Mutating a minibinder against a Streptomyces monooxygenase

Target, a Streptomyces monooxygenase or one domain of it: MVVLISEFRLESESDGFRDVFEKTSEFFRAQPGYLKHLLARSLDDPLTQVAVSYWENNESVQRMGAQPEFQDVIGKLGEAARHISDTSTTVLSVKHSTLADSHAG

Starting minibinder, 90 residues: SFGGLTLEEVLERIREKLRRQFSPSLRGTIERVIRDARRALRRAERRVGGEREVLRALMEEMHEIVAENADDINFVVIAGFLAYRLSKLQ

Here is the predicted structure of the unmutated complex.
């Protein structure tokens, strides 16, 4: 299992970013190897938001990233992202988990 | 031109925006994306004559460049933001 983590620093609070996250989630749910997707906001800094997605393996993330339709999804994210700074994305292999069946749909 | 800029100047403006939008740790990846886009621009300029046709060809080549770098998710996302900004010129 791998985790794709993206951190965004928004210049202002906007419902538009959540709408783009939901459209991204729609695309992700259709991809082979997709497991879960969530958006979290920092309690200490409400302008910092973290998107987390869970995938069966790194190959699934790479196949998702190569899809032609992903550019349309990125395009919509890019519209919302005009007011974002300091964005980063990381893919992590899960080394250990103590959570019970968190992948149950 | 596009708002009084050449496509080369547009790519430099986009490079500056990308450097503000992404973590400083991704500056190397941004430079690779822009370098590949500049090479694609040069190829497009040799193949077609119109400024709008060059932009269209550049965007088509960016699709292939993204697919070739699918093992680097940050490259994919950064190149996607670039392609989005180019699409606004059409």
């Amino acid at each position: 299992m791998v985790v794709l983590i993206s951190e965004f620093r928004l210049e202002s609070e906007s419902d538009g970013f959540r709408d783009v996250f939901e459209k991204t989630s729609e695309f992700f749910r259709a991809q082979p190897g997709y497991l879960k997707h969530l958006l979290a906001r920092s309690l200490d800094d409400p302008l910092t938001q973290v998107a987390v997605s869970y995938w069966e393996n790194n190959e699934s993330v790479q196949r998702m990233g190569a899809q032609p339709e992903f550019q349309d999804v990125i395009g919509k994210l890019g519209e919302a992202a005009r007011h974002i700074s300091d964005t980063s994305t990381t893919v992590l292999s899960v080394k250990h988990s103590t959570l019970a069946d968190s992948h149950a749909g | 031109s596009f708002g009084g800029l050449t496509l080369e100047e547009v790519l430099e403006r986009i490079r500056e925006k990308l450097r503000r939008q992404f973590s400083p740790s991704l500056r190397g990846t941004i430079e690779r994306v822009i370098r590949d886009a500049r090479r694609a621009l040069r190829r497009a300029e040799r193949r077609v004559g119109g400024e709008r046709e060059v932009l269209r060809a550049l965007m088509e080549e960016m699709h292939e460049i993204v697919a070739e770098n699918a093992d680097d998710i940050n490259f994919v996302v950064i190149a996607g933001f670039l392609a989005y900004r180019l699409s606004k010129l059409q």

At the outset, binder helix 4 lies against a helical face of the target (G65, F70, I74, G78, E79) and reaches target strand residues L4, T89 and V91. Binder residues 21–23, where helix 1 runs into a loop, meet target T87. All structures, and all verdicts on whether binding rises, falls or holds, are computed rather than measured. Below, residues belong to the binder unless marked as the target's.

1. Q: Is Q21E/V66T/I73V predicted to hurt binding? A: Yes, severely. In the starting design, Q21 makes backbone hydrogen bonds to target T87, V66 grazes the site, and I73 rests on target L4, T89 and V91. The variant cannot be placed reliably, so no single mutation can be blamed.

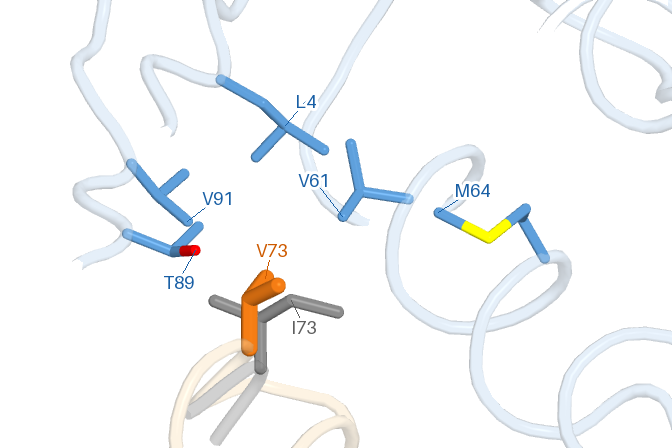
I73V near target L4, T89 and V91, with the old side chain gray, the new one orange and target residues blue. In every panel, a dashed line is a polar contact in that particular model; the text counts only contacts that most of the models share.

2. Q: Is predicted binding preserved, improved or reduced following F81M? A: Improved, making this the running best. On helix 4, F81 touches target I74, L77, G78 and A81; methionine keeps only I74 and G78. Elsewhere, Q21 gains a hydrogen bond to the target G78 backbone, A70 meets target Q62, and Y84 meets target D72. A flexible side chain may let the helix settle better.

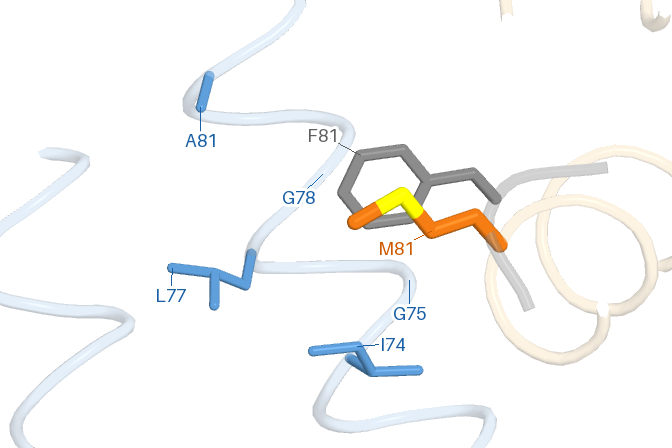
F81M beside target I74, L77, G78 and A81.

3. Q: Where is I73Q/N74F/M81Q predicted to land relative to the running best? A: Far below it. Beforehand, I73 and N74 lean on target T89, and M81 on target I74 and G78; afterwards, no dependable binding mode emerges. Making two hydrophobic contacts polar is a plausible cost, though the bulky F74 may contribute.

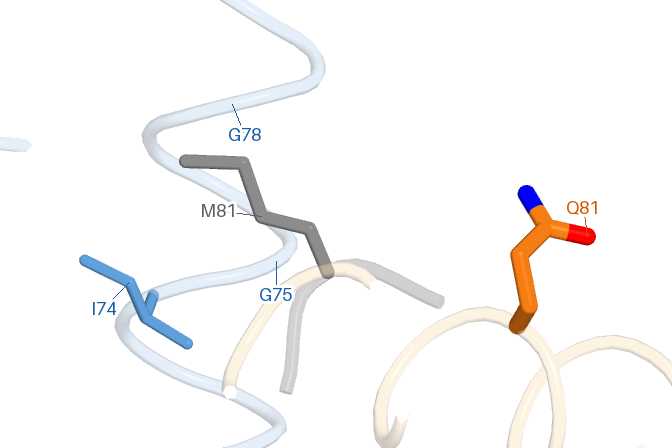
M81Q, laid onto the earlier design's pose, near target I74, G75 and G78.

4. Q: Should Q21F be expected to weaken binding? A: No, it is essentially neutral, and is not kept. Glutamine's hydrogen bond to target G78 gives way to ring contacts with target G78, A81, I84 and T87, plus a backbone bond to target D86. The gains and loss seem to cancel.

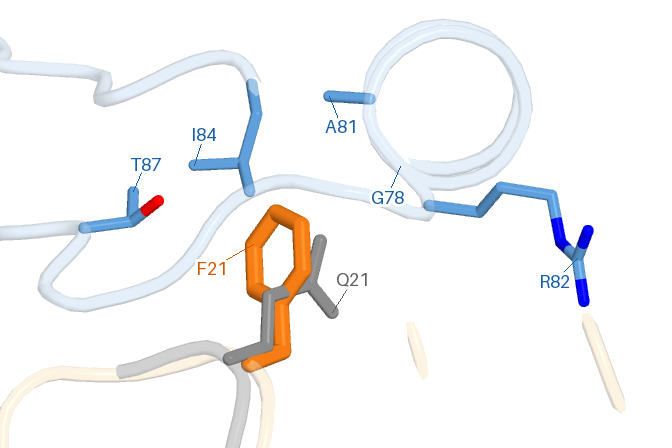
Q21F among target G78, A81, I84 and T87.

5. Q: Does Y84T preserve, improve or reduce modelled binding? A: It reduces it sharply. Y84 on helix 4 lies across target D72, G75, K76 and E79, hydrogen-bonding to the last. With threonine the binder's placement is uncertain, probably because so short a side chain cannot span that surface.

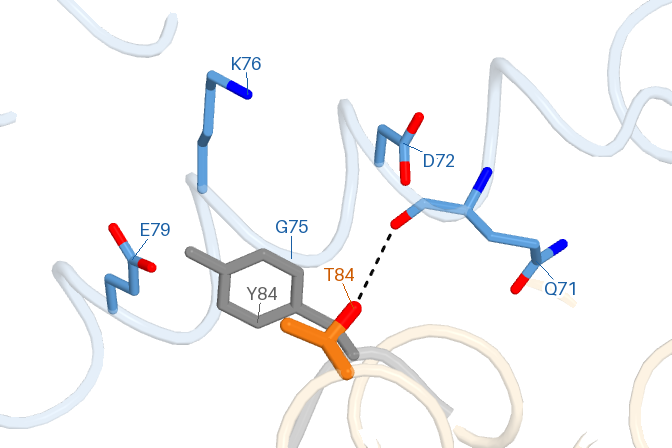
Y84T facing target D72, G75, K76 and E79.

6. Q: Where does the prediction put A70Y against the running best? A: Far below it. This loop position touches target Q62 as either alanine or tyrosine. The contacts do not explain the drop, though the loop may have little room for a ring.

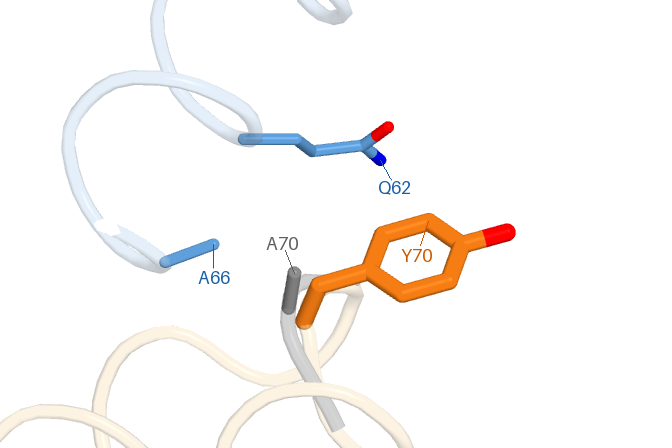
A70Y next to target Q62 and A66.

7. Q: Before Q21F/F22Y/S23K goes on an order sheet, is it predicted to hurt? A: Yes, modelled binding suffers. F21 loses the hydrogen bond to target G78, yet Y22 settles on target T87 and K23 forms a salt bridge with target E7. Since Q21F alone is neutral, the loop mutations are the likelier cause, despite their added contacts.

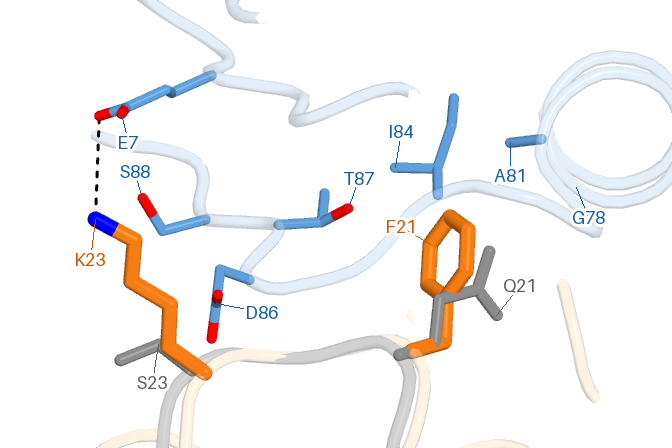
Q21F and S23K with target E7, I84, D86 and T87.

8. Q: Is computed binding held, raised or lowered by F22E/A67E/N74D? A: Greatly lowered. F22 and A67 only brush the target, while N74 sits against target T89. The variant has no trustworthy placement; its added negative charge may be unwelcome near target D86.

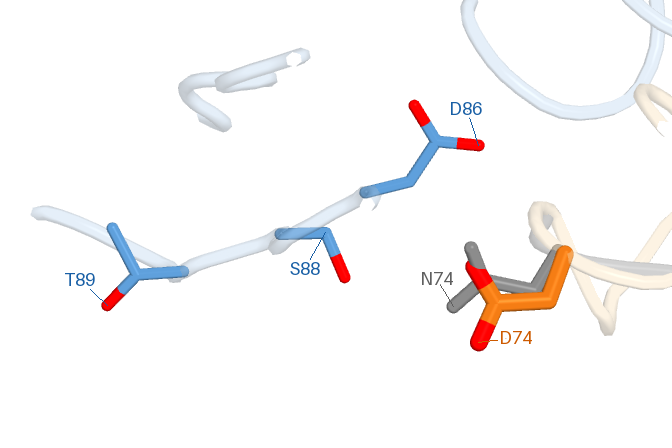
N74D near target D86, S88 and T89.

9. Q: Where is V48Y/G80Q/A83I expected to stand against the running best? A: Above it, and all three mutations carry forward. Where glycine offers almost nothing, Q80 reaches from helix 4 to hydrogen-bond with the backbone of target G65 and Q67 and rest against target F70 and Q71. Position 83 still touches target Q71, which gains a hydrogen bond from S87. Position 48 makes no lasting contact. Q80 looks influential, but is not tested alone.

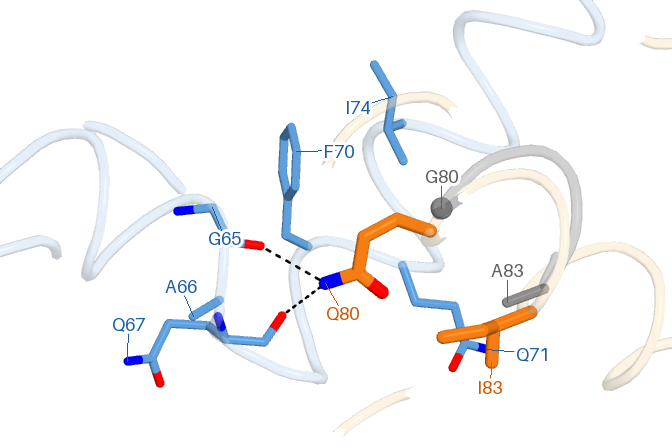
G80Q and A83I with target G65, Q67, F70 and Q71.

10. Q: Does R15E harm predicted binding? A: No, it is about neutral, and R15 stays. Neither side chain at this helix 1 position steadily engages the target, which may explain the tolerance for charge reversal, although Q21 and S23 lose some contacts.

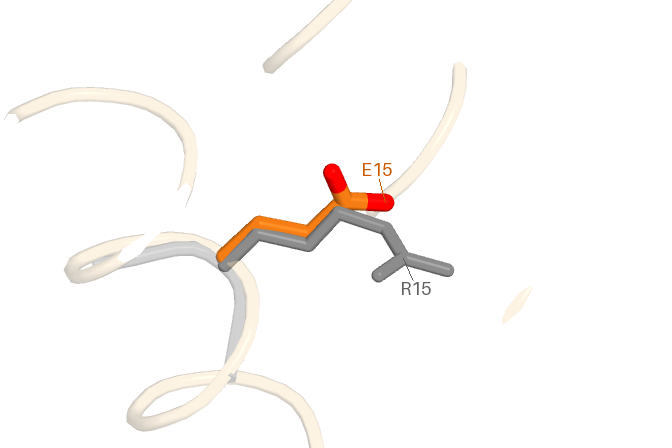
R15E, with no target residue close enough to draw.

11. Q: Is modelled binding preserved, improved or reduced after L26K/I34V/G50S? A: Improved, and the trio joins the running best. On helix 2, L26 merely touches target D86, whereas lysine forms a salt bridge with it and a hydrogen bond to its backbone. Positions 34 and 50 stay off the interface, so charge pairing is the likeliest explanation, though unproven.

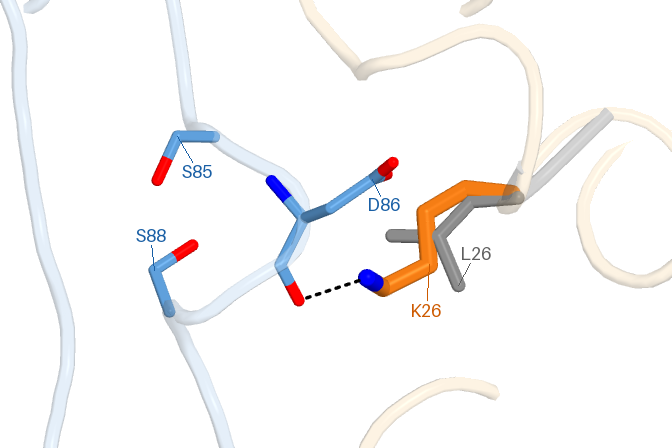
L26K beside target S85, D86 and S88.

12. Q: Where does Q21R/D71E/Y84M land in the predictions? A: Far below the running best. There, Q21 hydrogen-bonds to the backbone of target G78, A81 and I84, D71 skims target Q62, and Y84 hydrogen-bonds to target E79. The variant cannot be positioned with confidence. Losing the tyrosine may matter, as in step 5.

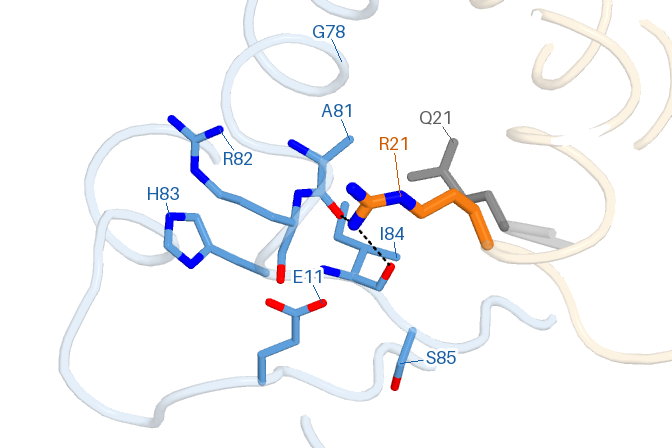
Q21R near target G78, A81, R82 and I84.

13. Q: Is F22V expected to hurt binding? A: Yes, it suffers. F22 rests on target I84, which the smaller valine hardly reaches. The Q21 bond to target A81 and the K26 salt bridge also vanish, suggesting that the ring steadies its neighbours.

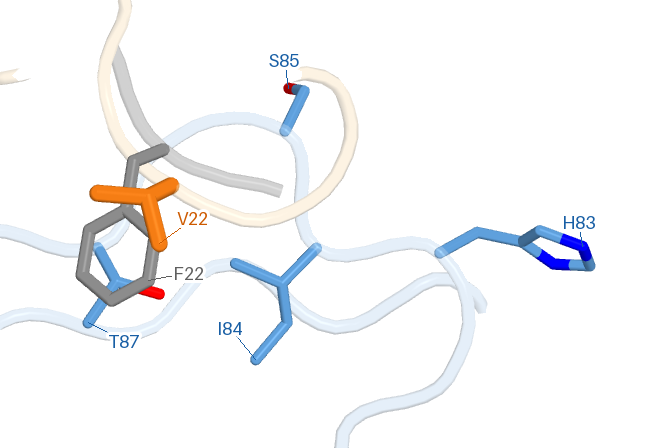
F22V beside target H83, I84, S85 and T87.

14. Q: Does predicted binding hold, rise or fall with R20K/F22L/K26R? A: It falls steeply. R26 keeps the salt bridge to target D86 but lacks lysine's backbone hydrogen bond. L22 only grazes target I84, and position 20 loses its faint touch on target H83. These conservative swaps seem to loosen the region around the loop.

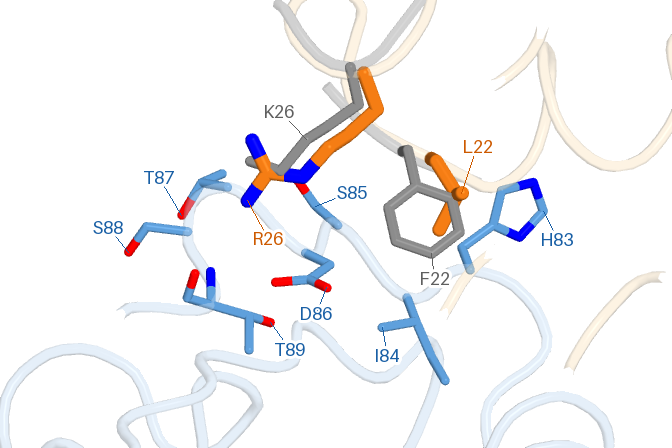
K26R and F22L with target I84, S85 and D86.

15. Q: How is Q21R/A70N/V77A predicted to compare with the running best? A: It lands far below. R21 keeps only the hydrogen bond to target G78, N70 scarcely meets target Q62, and A77 still touches target I74. The S25 hydrogen bond and K26 salt bridge to target D86 disappear too, so the damage may be distributed.

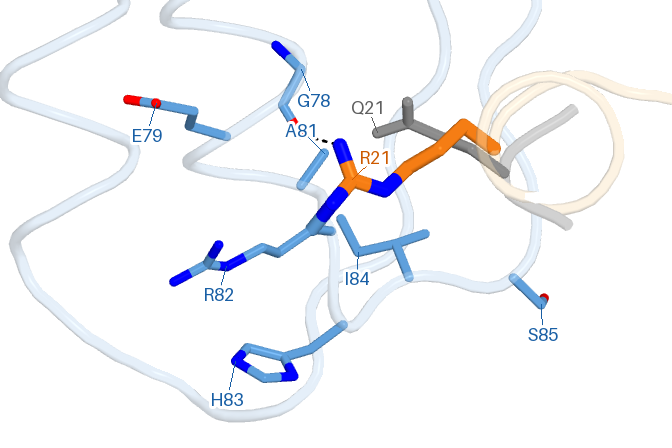
Q21R facing target G78, A81 and I84.

16. Q: Would I83V cost any computed binding? A: Yes, it would. Both side chains touch target Q71, but with valine that glutamine loses its packing with H63 and its hydrogen bond with S87. Isoleucine's extra carbon may help hold it between those partners.

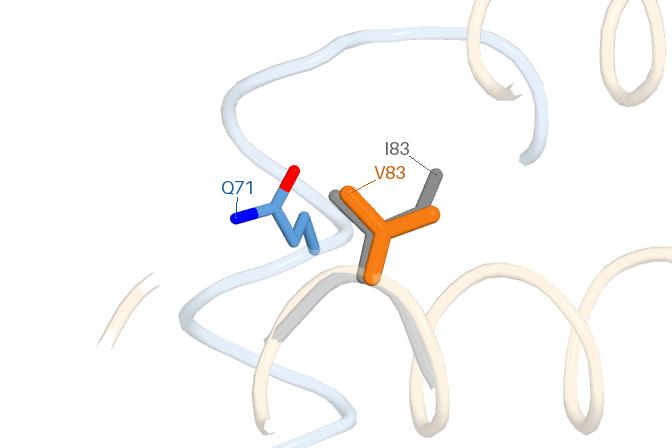
I83V against target Q71.

17. Q: Is expected binding preserved, improved or reduced following Q21F/F22Y/M81F? A: Much reduced. F21 trades glutamine's hydrogen bonds for contact with target R82, positions 22 and 81 both leave target I84, and the K26 salt bridge breaks. Losing the cluster around target I84 is a plausible cause.

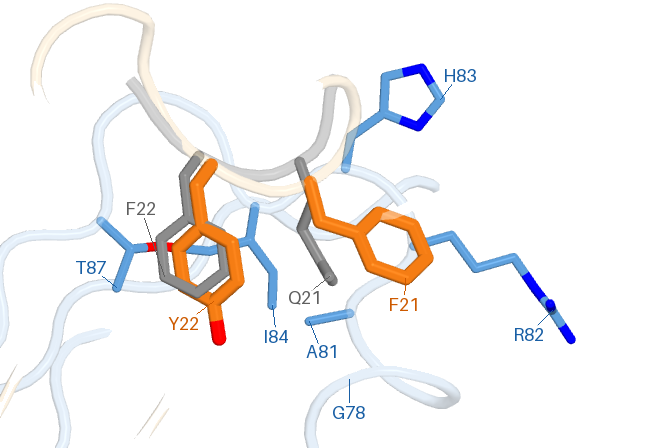
Q21F and F22Y near target R82, I84 and T87.

18. Q: Where does modelling place Q21Y/H63G/I73Y relative to the running best? A: Below it. The binder shifts, and Y73 adds contacts with target L4, V61, M64 and F70. However, G63 on helix 3 gives up histidine's hold on target P68 and Q71, Y21 pairs with target T87 instead of I84, and the S23 and S25 bonds to the target D86 side chain go. The extra packing apparently cannot compensate.

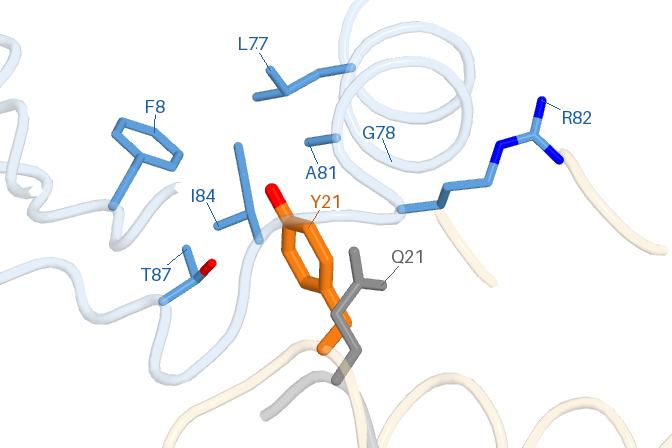
Q21Y among target G78, A81, I84 and T87.

19. Q: Is F22L predicted to hurt binding? A: Yes, badly. Leucine leaves target I84 and just brushes target H83, while I73 loses target T89. As with valine, hydrophobicity alone seems no substitute for the ring, and this mutation could account for much of step 14.

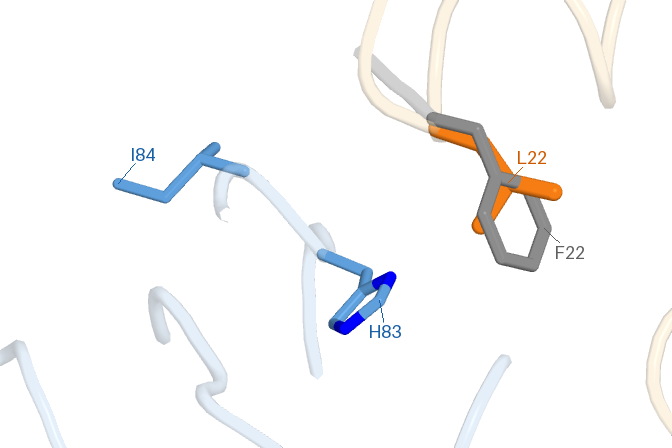
F22L next to target H83 and I84.

The overall best comes from step 11. It carries L26K/I34V/V48Y/G50S/G80Q/F81M/A83I and is predicted to bind far better than the start, with a confidently modelled interface.

Final sequence: SFGGLTLEEVLERIREKLRRQFSPSKRGTIERVVRDARRALRRAERRYGSEREVLRALMEEMHEIVAENADDINFVVIAQMLIYRLSKLQ

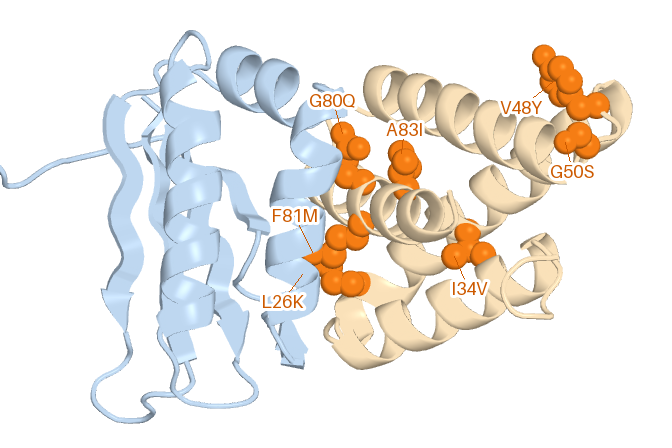
The final complex, with the target pale blue, the binder pale orange and side chains that differ from the start as orange spheres.

Along helix 4, the predictions favor tyrosine at 84 across target G75 and E79, methionine over phenylalanine at 81 against target I74, and isoleucine over valine at 83 against target Q71. In the loops, they favor phenylalanine at 22 on target I84 and a small alanine at 70 beside target Q62. Single mutations support each of these choices.

Combined mutations suggest, less firmly, that this target suits glutamines at 21 and 80 to bond with its backbone, lysine at 26 to pair with its D86, histidine at 63 to meet its Q71, and isoleucine at 73 to cover its T89 and V91. The predictions disfavor shrinking F22, I83 or Y84, a ring at 70, and combinations that put arginine at 21, add several acidic residues to the interface or turn helix 4's hydrophobic contacts polar. Extra contacts alone do not ensure better predicted binding.